Designing a minibinder against a SpoIIAA-like protein

The target is a SpoIIAA-like protein from Agitococcus, or possibly one domain of it. Its binding site combines helices and loops, with aromatic and aliphatic side chains lying beside polar and charged ones.

Target sequence: MTVTVDFEANQLLVLRGSGILTHEEFTQSKQAVAALLKQHGKLAIMIVIEEDFSQLQELADWHDTELDAFIQQHVTSLAILGSEKWSAAAQLFFLSGLVAFPIKYFPLAHEPLARAWLMP

The starting design, a 79-residue minibinder: EERLIRRFRRKLRRILRRHREEEHEEHEEHEEHEHGRHGYYLAAQAVLREFFAYFRPDAFTEEIADRIKQEIREALRAA

Modelled complex:
């Protein structure tokens, strides 16, 4: 299992990814996130790209666009933590600057700053 | 770099055309601009997810990412 999804008090979802993210794991994590958003309403999200994260499997699934739309409508802000090599790719992957909520990228060592940014 | 952008643009156009056709075939057609605009962003996301499987993260410099975002914005304007 390369993806974990944790709901924390203070209306925060934390996702951590490591190794190789498979299509099945991505789909399952999206479903878990959507269920939590349905239960708790809009949440801030923190995504942690662990140091040993190495690649994405092909993840396109346009049959699932309604779920993606639901998730995008229920996020208040998104912080992404990772090494510098993932910064541009991760921000593009989540459509930074194109979606309605703010997205910010942080070095892995700066998790406390990311958490503070998410809770203004 | 130019080759990646051309492949992205070509794939984006194909996916957006299919997305437009699927909306037209649906019984409950929605003409709200925000709904249609959301669908196009999601289609662009699907194209990007495919491309990330083919390229390492260091292939996506800030310059390439900005150009890809511009392609998405231009495609949305044309739609």
């Amino acid at each position: 299992m390369t993806v974990t999804v944790d709901f924390e008090a203070n209306q925060l979802l934390v996702l951590r990814g490591s190794g190789i993210l498979t299509h099945e794991e991505f789909t399952q994590s999206k479903q878990a996130v959507a269920a939590l958003l349905k239960q708790h309403g809009k949440l801030a999200i923190m995504i942690v790209i662990e140091e040993d994260f190495s690649q994405l499997q092909e993840l396109a699934d346009w049959h699932d666009t309604e779920l993606d739309a639901f998730i995008q409508q229920h996020v208040t802000s998104l912080a992404i933590l990772g090494s510098e090599k993932w910064s541009a790719a991760a921000q593009l992957f989540f459509l930074s600057g194109l979606v309605a909520f703010p997205i910010k990228y942080f070095p892995l060592a700066h998790e406390p700053l990311a958490r503070a940014w998410l809770m203004p | 770099e130019e080759r990646l952008i051309r492949r992205f643009r070509r794939k984006l156009r194909r996916i957006l055309r299919r997305h437009r056709e699927e909306e037209h075939e649906e019984h409950e057609e929605h003409e709200e601009h925000e709904h249609g605009r959301h669908g196009y962003y999601l289609a662009a996301q699907a194209v990007l997810r495919e491309f990330f499987a083919y390229f390492r993260p260091d292939a996506f410099t800030e310059e390439i990412a900005d150009r890809i975002k511009q392609e998405i914005r231009e495609a949305l304007r044309a739609a």

The binder meets the site through its second and third helices and the loop between them. All structures here are computed, and each change in binding is a model's prediction about the interface, with nothing measured. Every mutant is built on and compared with the template, the best design so far, which at first is the starting design. Edits are always in the binder, and the target's residues are identified as such.

The first mutant combines Q45L, T61G, K69I and R73T. Gln45 on the second helix grazes target Asp68, Gln72, Phe93 and Leu95, and Thr61 in the loop grazes target Ala88. On the third helix, Lys69 touches target Leu92 and hydrogen-bonds to the backbone of target Ser96, while Arg73 lies against target Leu98. The combination is predicted to be harmful and is dropped. The model cannot place this binder with confidence, so there are no new contacts to interpret, and no single edit can be blamed.

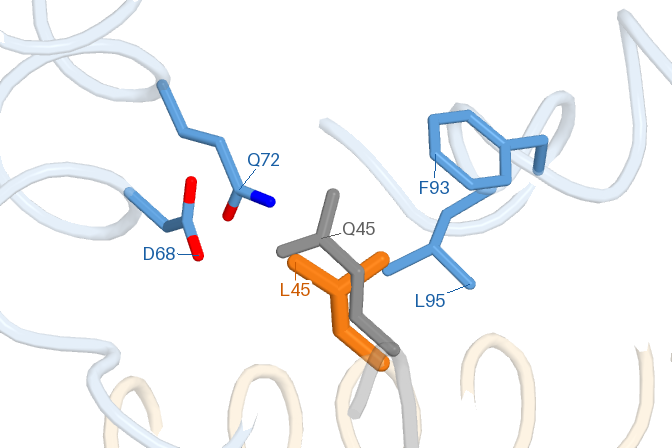
Q45L near target Asp68, Gln72, Phe93 and Leu95, with the old side chain gray, the new one orange and target residues blue. Throughout, dashed lines are the polar contacts of just the one model drawn; the text goes by what most predictions agree on, which may be fewer bonds.

A65S adds a hydroxyl to a third-helix alanine that rests against target Leu92. It is predicted to be harmless, with no clear gain, and the template stays. Serine keeps the same contact, probably because it is nearly as small as alanine. Elsewhere, binder Tyr41 picks up target Gln72 and Leu95.

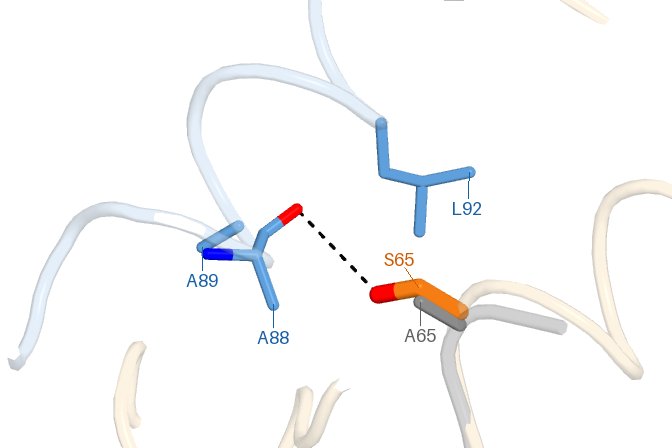
A65S beside target Ala88, Ala89 and Leu92.

Y41L replaces a second-helix tyrosine that touches target Leu98. This mutant is predicted to bind better and becomes the template. Leucine reaches target Leu95 and Val99 as well as Leu98, and binder His38 gains hydrogen bonds to target Gln72 and Gln73. A branched aliphatic side chain probably nests in this greasy loop more readily than a flat ring tipped with a hydroxyl.

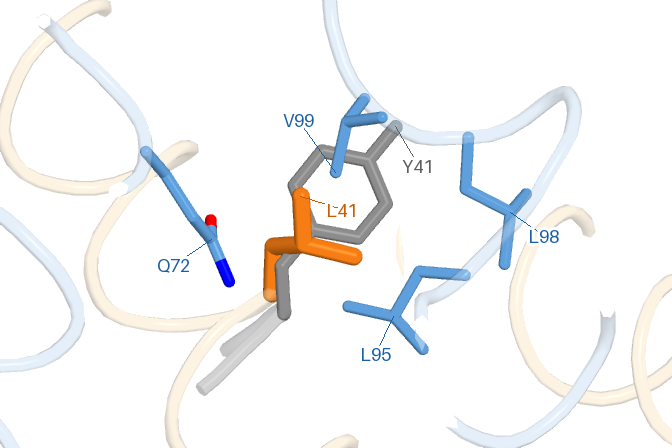
Y41L with target Gln72, Leu95, Leu98 and Val99.

The next mutant pairs K11R with A65S. Lys11, on the first helix, has no lasting contact with the target, and Ala65 still meets target Leu92. Together the edits are predicted to be helpful, and both are carried forward. Arg11 makes no lasting contact either, and Ser65 keeps Leu92, so the contacts do not explain the gain. A65S alone was neutral on an earlier template, but K11R has not been tested by itself.

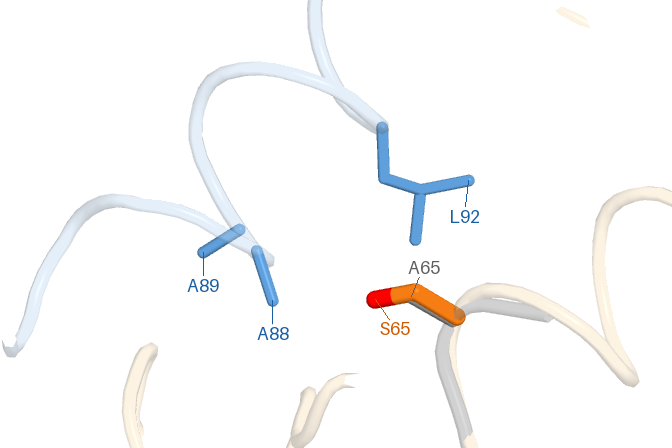
A65S with target Ala88, Ala89 and Leu92.

V47W puts a large ring on the second helix, where valine touches target Trp62. Predicted binding diminishes sharply, and valine stays. The tryptophan meets target His63 instead, while binder His38 loses its hydrogen bonds and binder Ile15 loses target Trp62. New contacts form nearby, but the pattern suggests that the bulky ring forces the interface into a poorer arrangement.

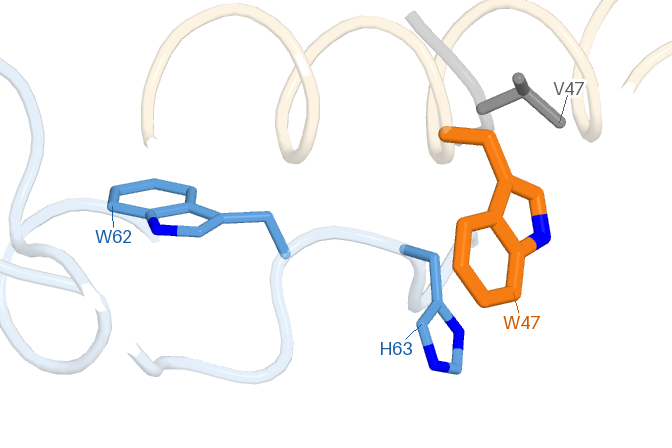
V47W beside target Trp62 and His63.

F52Y and A53V alter neighbors on the second helix. Phe52 sits among target Leu56, Ala89, Leu92 and Phe93, and Ala53 touches target Glu58. The pair is predicted to be tolerated, leaving the template unchanged. Tyr52 gives up contact with target Leu56 and Leu92 but keeps Phe93 and hydrogen-bonds to the backbone of Ala89 and Phe93. Val53 still meets target Glu58. The new polar bonds may roughly repay the lost hydrophobic contact.

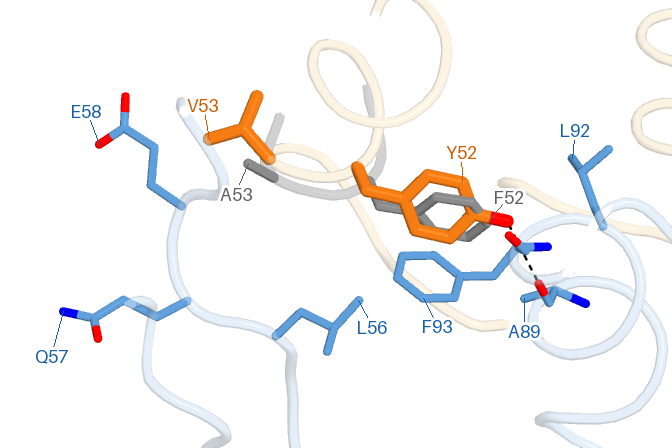
F52Y and A53V among target Leu56, Gln57, Glu58, Ala89, Leu92 and Phe93.

S65L enlarges the serine facing target Leu92. The mutant is predicted to bind far worse and is set aside. Leucine touches target Ala88 as well as Leu92, which looks attractive on paper. However, the binder's third helix probably lies too close to the target here to admit a larger side chain without being pushed away.

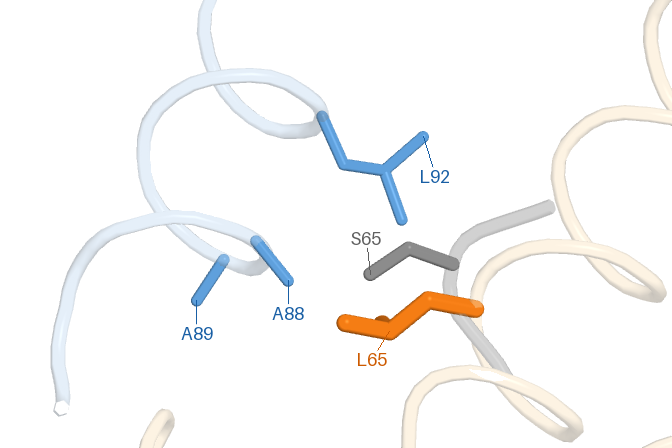
S65L against target Ala88, Ala89 and Leu92.

Q45N shortens Gln45, which in the current template hydrogen-bonds to target Gln72 and touches target Leu95. The edit is predicted to be damaging and is not kept. Asparagine retains Leu95 but loses the hydrogen bond, and binder His38 loses its own bond to Gln72. The amide chemistry is the same, so the likely problem is reach: one methylene fewer leaves it short of its partner.

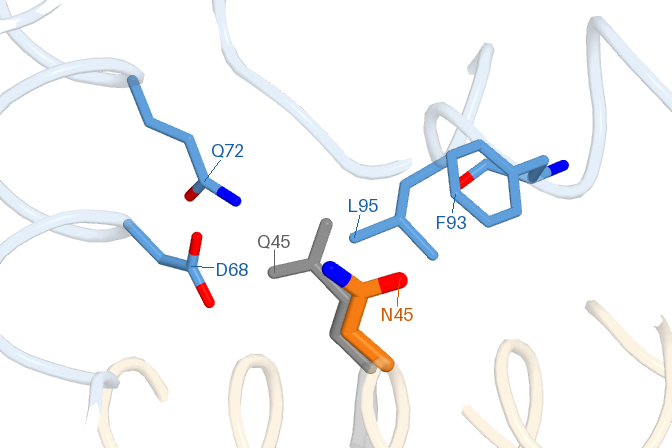
Q45N with target Asp68, Gln72, Phe93 and Leu95.

E62D shortens a third-helix glutamate that only brushes target Ala88. Predicted binding is essentially unchanged, and glutamate stays. Aspartate brushes the same residue and carries the same charge, so length seems to matter little at this edge of the interface.

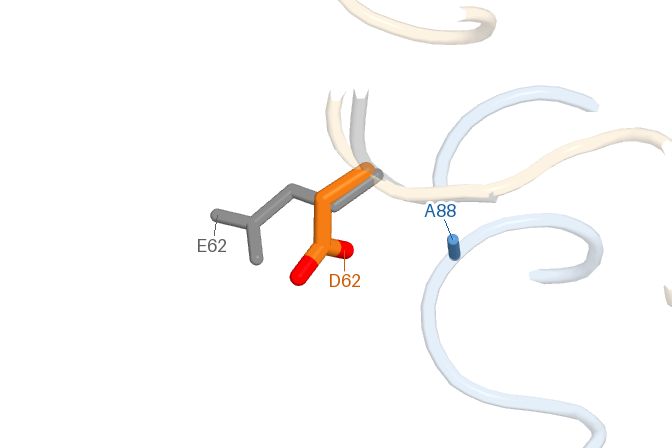
E62D near target Ala88.

F52W enlarges the ring that sits among target Leu56, Ala89, Leu92 and Phe93. It is predicted to be very harmful, so phenylalanine remains. Tryptophan reaches target Trp86 and loses Leu92. The tolerated tyrosine also lost Leu92, so that loss alone is an unlikely explanation. More plausibly, the fused rings are too wide for a space that suits a single ring.

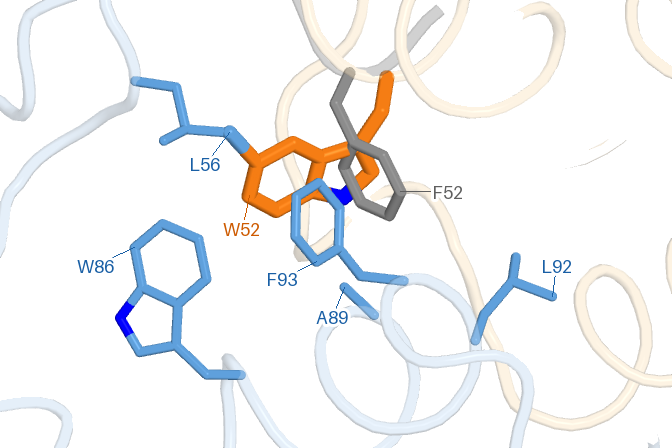
F52W among target Leu56, Trp86, Ala89, Leu92 and Phe93.

Q45K, A46W, R49Y and F52W together rework the second helix. Gln45 bonds to target Gln72 and touches Leu95, Ala46 touches target Trp62, and Phe52 occupies its hydrophobic pocket. Arg49 contacts target Phe26, Leu59 and Ala60 and forms a salt bridge with target Asp68, close to the like charge of target Lys30. This mutant is predicted to bind much worse and is discarded. Lys45 lacks the bond to Gln72, Trp46 meets target His63, Tyr49 trades the salt bridge for contact with target Phe93, and Trp52 again loses target Leu92. F52W alone could account for a large drop, so little can be concluded about the other edits.

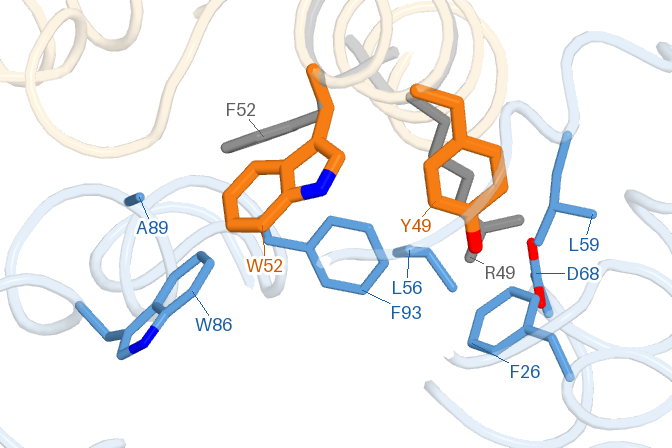
R49Y and F52W with target Phe26, Leu56, Leu59, Asp68, Trp86, Ala89 and Phe93.

Q45S puts a small hydroxyl side chain in place of the glutamine that links to target Gln72 and Leu95. The model predicts a large loss of binding, and the template stands. Serine makes no bond to Gln72 and scarcely reaches Leu95, while binder His38 lets go of target Gln73. Asparagine kept Leu95 and cost less, which suggests that glutamine contributes through both its polar tip and its nonpolar stem.

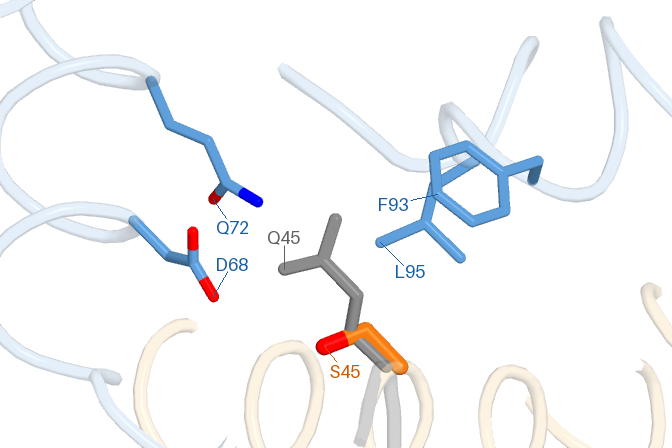
Q45S with target Asp68, Gln72, Phe93 and Leu95.

P57F changes a loop proline that touches target Trp86. The edit is predicted to boost binding and enters the template. Phenylalanine keeps Trp86 and extends to target Phe53, Leu56, Ala89, Ala90 and Phe93. Binder Arg56 also gains target Gln55, and binder Asp58 gains target Trp86. The ring appears to fill a hydrophobic hollow that proline left mostly empty.

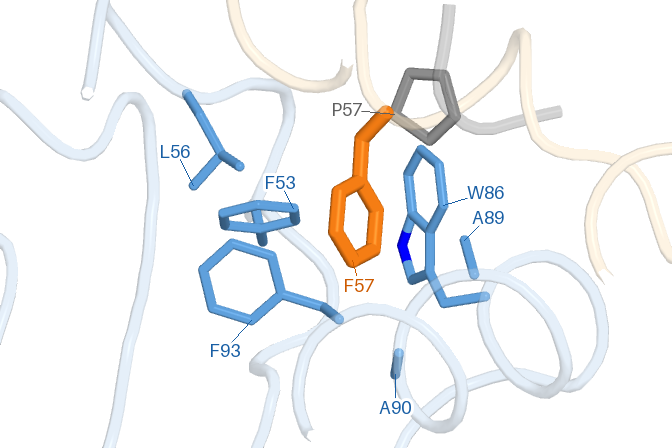
P57F among target Phe53, Leu56, Trp86, Ala89, Ala90 and Phe93.

S65M puts a long, flexible side chain where serine now touches target Ala88 and Leu92. It is predicted to be severely damaging, and serine is retained. Methionine meets the same residues, but binder Arg56 loses target Gln55 and binder Lys69 loses target Leu98. A new bond from binder Arg73 to the backbone of target Gly97 does not compensate. Taken with leucine, this points to a size limit that flexibility cannot overcome.

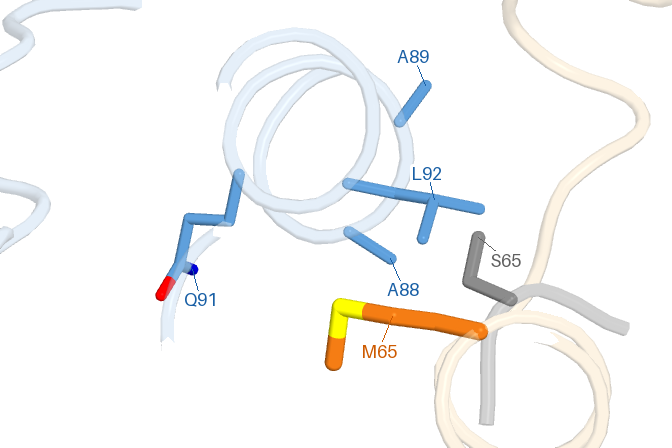
S65M against target Ala88, Ala89, Gln91 and Leu92.

L42F and Q45E lie a helical turn apart. Leu42 rests on target Thr65, Asp68 and Ala69, and Gln45 engages target Gln72 and Leu95. The pair is predicted to diminish binding, and neither edit is kept. Phe42 adds contact with target Gln72, while Glu45 loses the hydrogen bond and brings a negative charge close to target Asp68. Binder His38 also loses contacts. Charge repulsion is a plausible cause, though crowding by the new ring cannot be excluded.

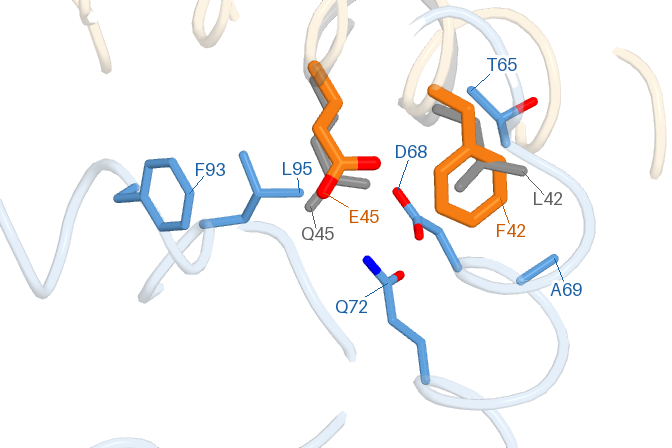
L42F and Q45E with target Thr65, Asp68, Ala69, Gln72, Phe93 and Leu95.

Another mutant combines I15R, R49W, D58E and K69A. Ile15 now has no lasting target contact. Arg49 touches target Phe26 and Phe93 and pairs with target Asp68, near target Lys30. Asp58 touches target Trp86, and Lys69 bonds to the backbone of target Ser96 and touches Leu98. The set is predicted to be advantageous and becomes the template. Trp49 lies against target Phe26, Trp62, Asp68 and Phe93 and hydrogen-bonds to the Phe93 backbone. Arg15 makes no lasting contact, Glu58 keeps target Trp86, and Ala69 only skims target Leu92. A neutral ring among aromatic neighbors, with no repulsion from Lys30, may outweigh the lost salt bridge, but the gain belongs to the whole set.

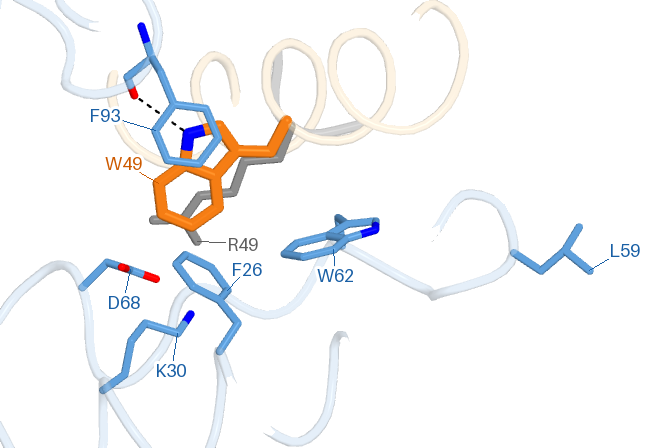
R49W among target Phe26, Lys30, Leu59, Trp62, Asp68 and Phe93.

H38L replaces a second-helix histidine that touches target Ala69 and Gln73 and hydrogen-bonds to target Gln72 and Gln73. The prediction is that this is harmless, though no improvement, so histidine stays. Leucine keeps contact with Ala69 and Gln73 without the hydrogen bonds. Those bonds therefore seem dispensable, and their loss in earlier mutants may have been more a symptom than a cause.

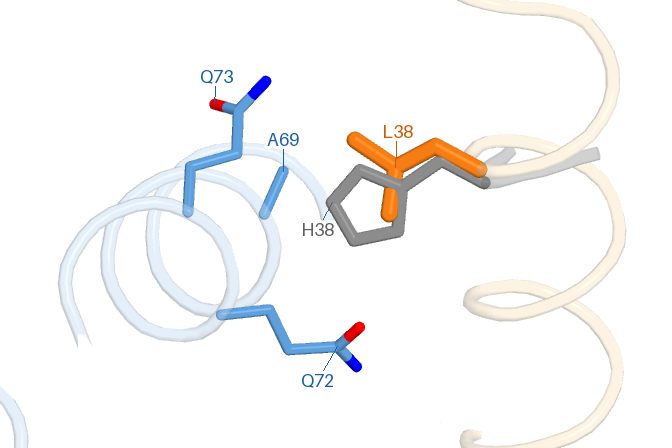
H38L beside target Ala69, Gln72 and Gln73.

W49K puts a positive charge in place of the tryptophan lodged among target Phe26, Trp62, Asp68 and Phe93. This mutant is predicted to bind worse, and tryptophan is kept. Lysine forms a salt bridge with Asp68 and touches Trp62, but it loses both phenylalanines and the backbone bond, and sits near the like charge of target Lys30. This single edit supports the idea that aromatic contact is worth more here than an ion pair.

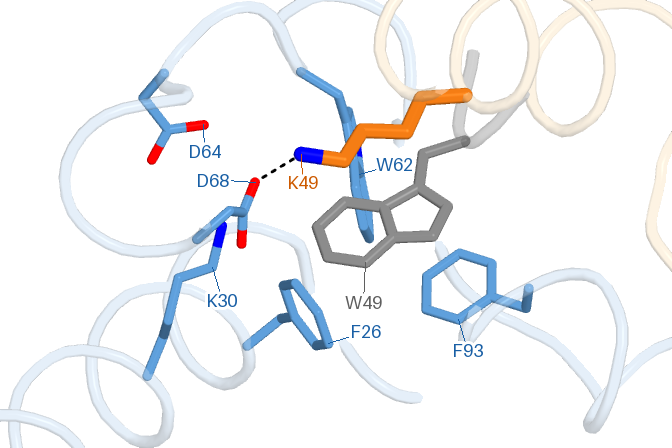
W49K with target Phe26, Lys30, Trp62, Asp64, Asp68 and Phe93.

Q70E adds a negative charge at a third-helix glutamine with no lasting target contact. It is predicted to make no real difference and is not adopted. Glutamate likewise stays clear of the target, which probably explains the indifference.

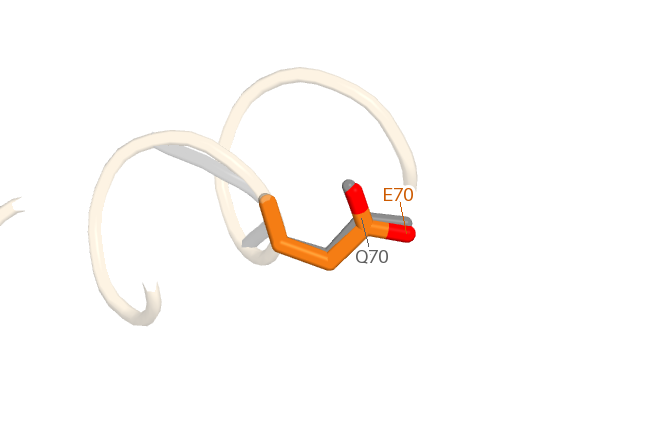
Q70E, with no target residue close enough to be drawn.

The best design overall is thus the template carrying K11R, I15R, Y41L, R49W, P57F, D58E, A65S and K69A. It is predicted to bind far better than the starting design, and its interface is modelled with confidence.

Final sequence: EERLIRRFRRRLRRRLRRHREEEHEEHEEHEEHEHGRHGYLLAAQAVLWEFFAYFRFEAFTEEISDRIAQEIREALRAA

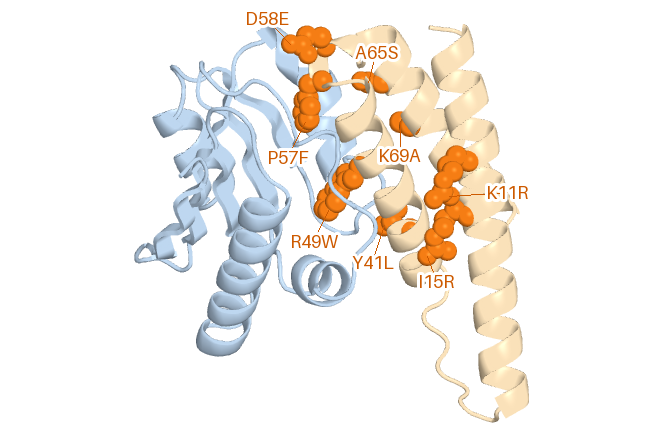
The whole final complex, with the target pale blue, the binder pale orange and side chains that differ from the start shown as orange spheres.

Against this target, the predictions favor hydrophobic side chains matched to the space available. Binder position 57 does well with phenylalanine in the hollow by target Phe53, Trp86 and Phe93. Position 49 prefers tryptophan to lysine among target Phe26, Trp62 and Phe93, and position 41 prefers leucine to tyrosine against target Leu95, Leu98 and Val99. Position 52 suits a single aromatic ring, while position 65 should stay as small as alanine or serine beside target Leu92. The polar residue most worth keeping is Gln45, long enough to bond to target Gln72 while touching Leu95. Positions 38, 62 and 70 tolerate the replacements tried.

The predictions argue against tryptophan at 47 or 52, leucine or methionine at 65, and shorter side chains at 45. Less certainly, they disfavor placing a negative charge near target Asp68 or a positive one near target Lys30.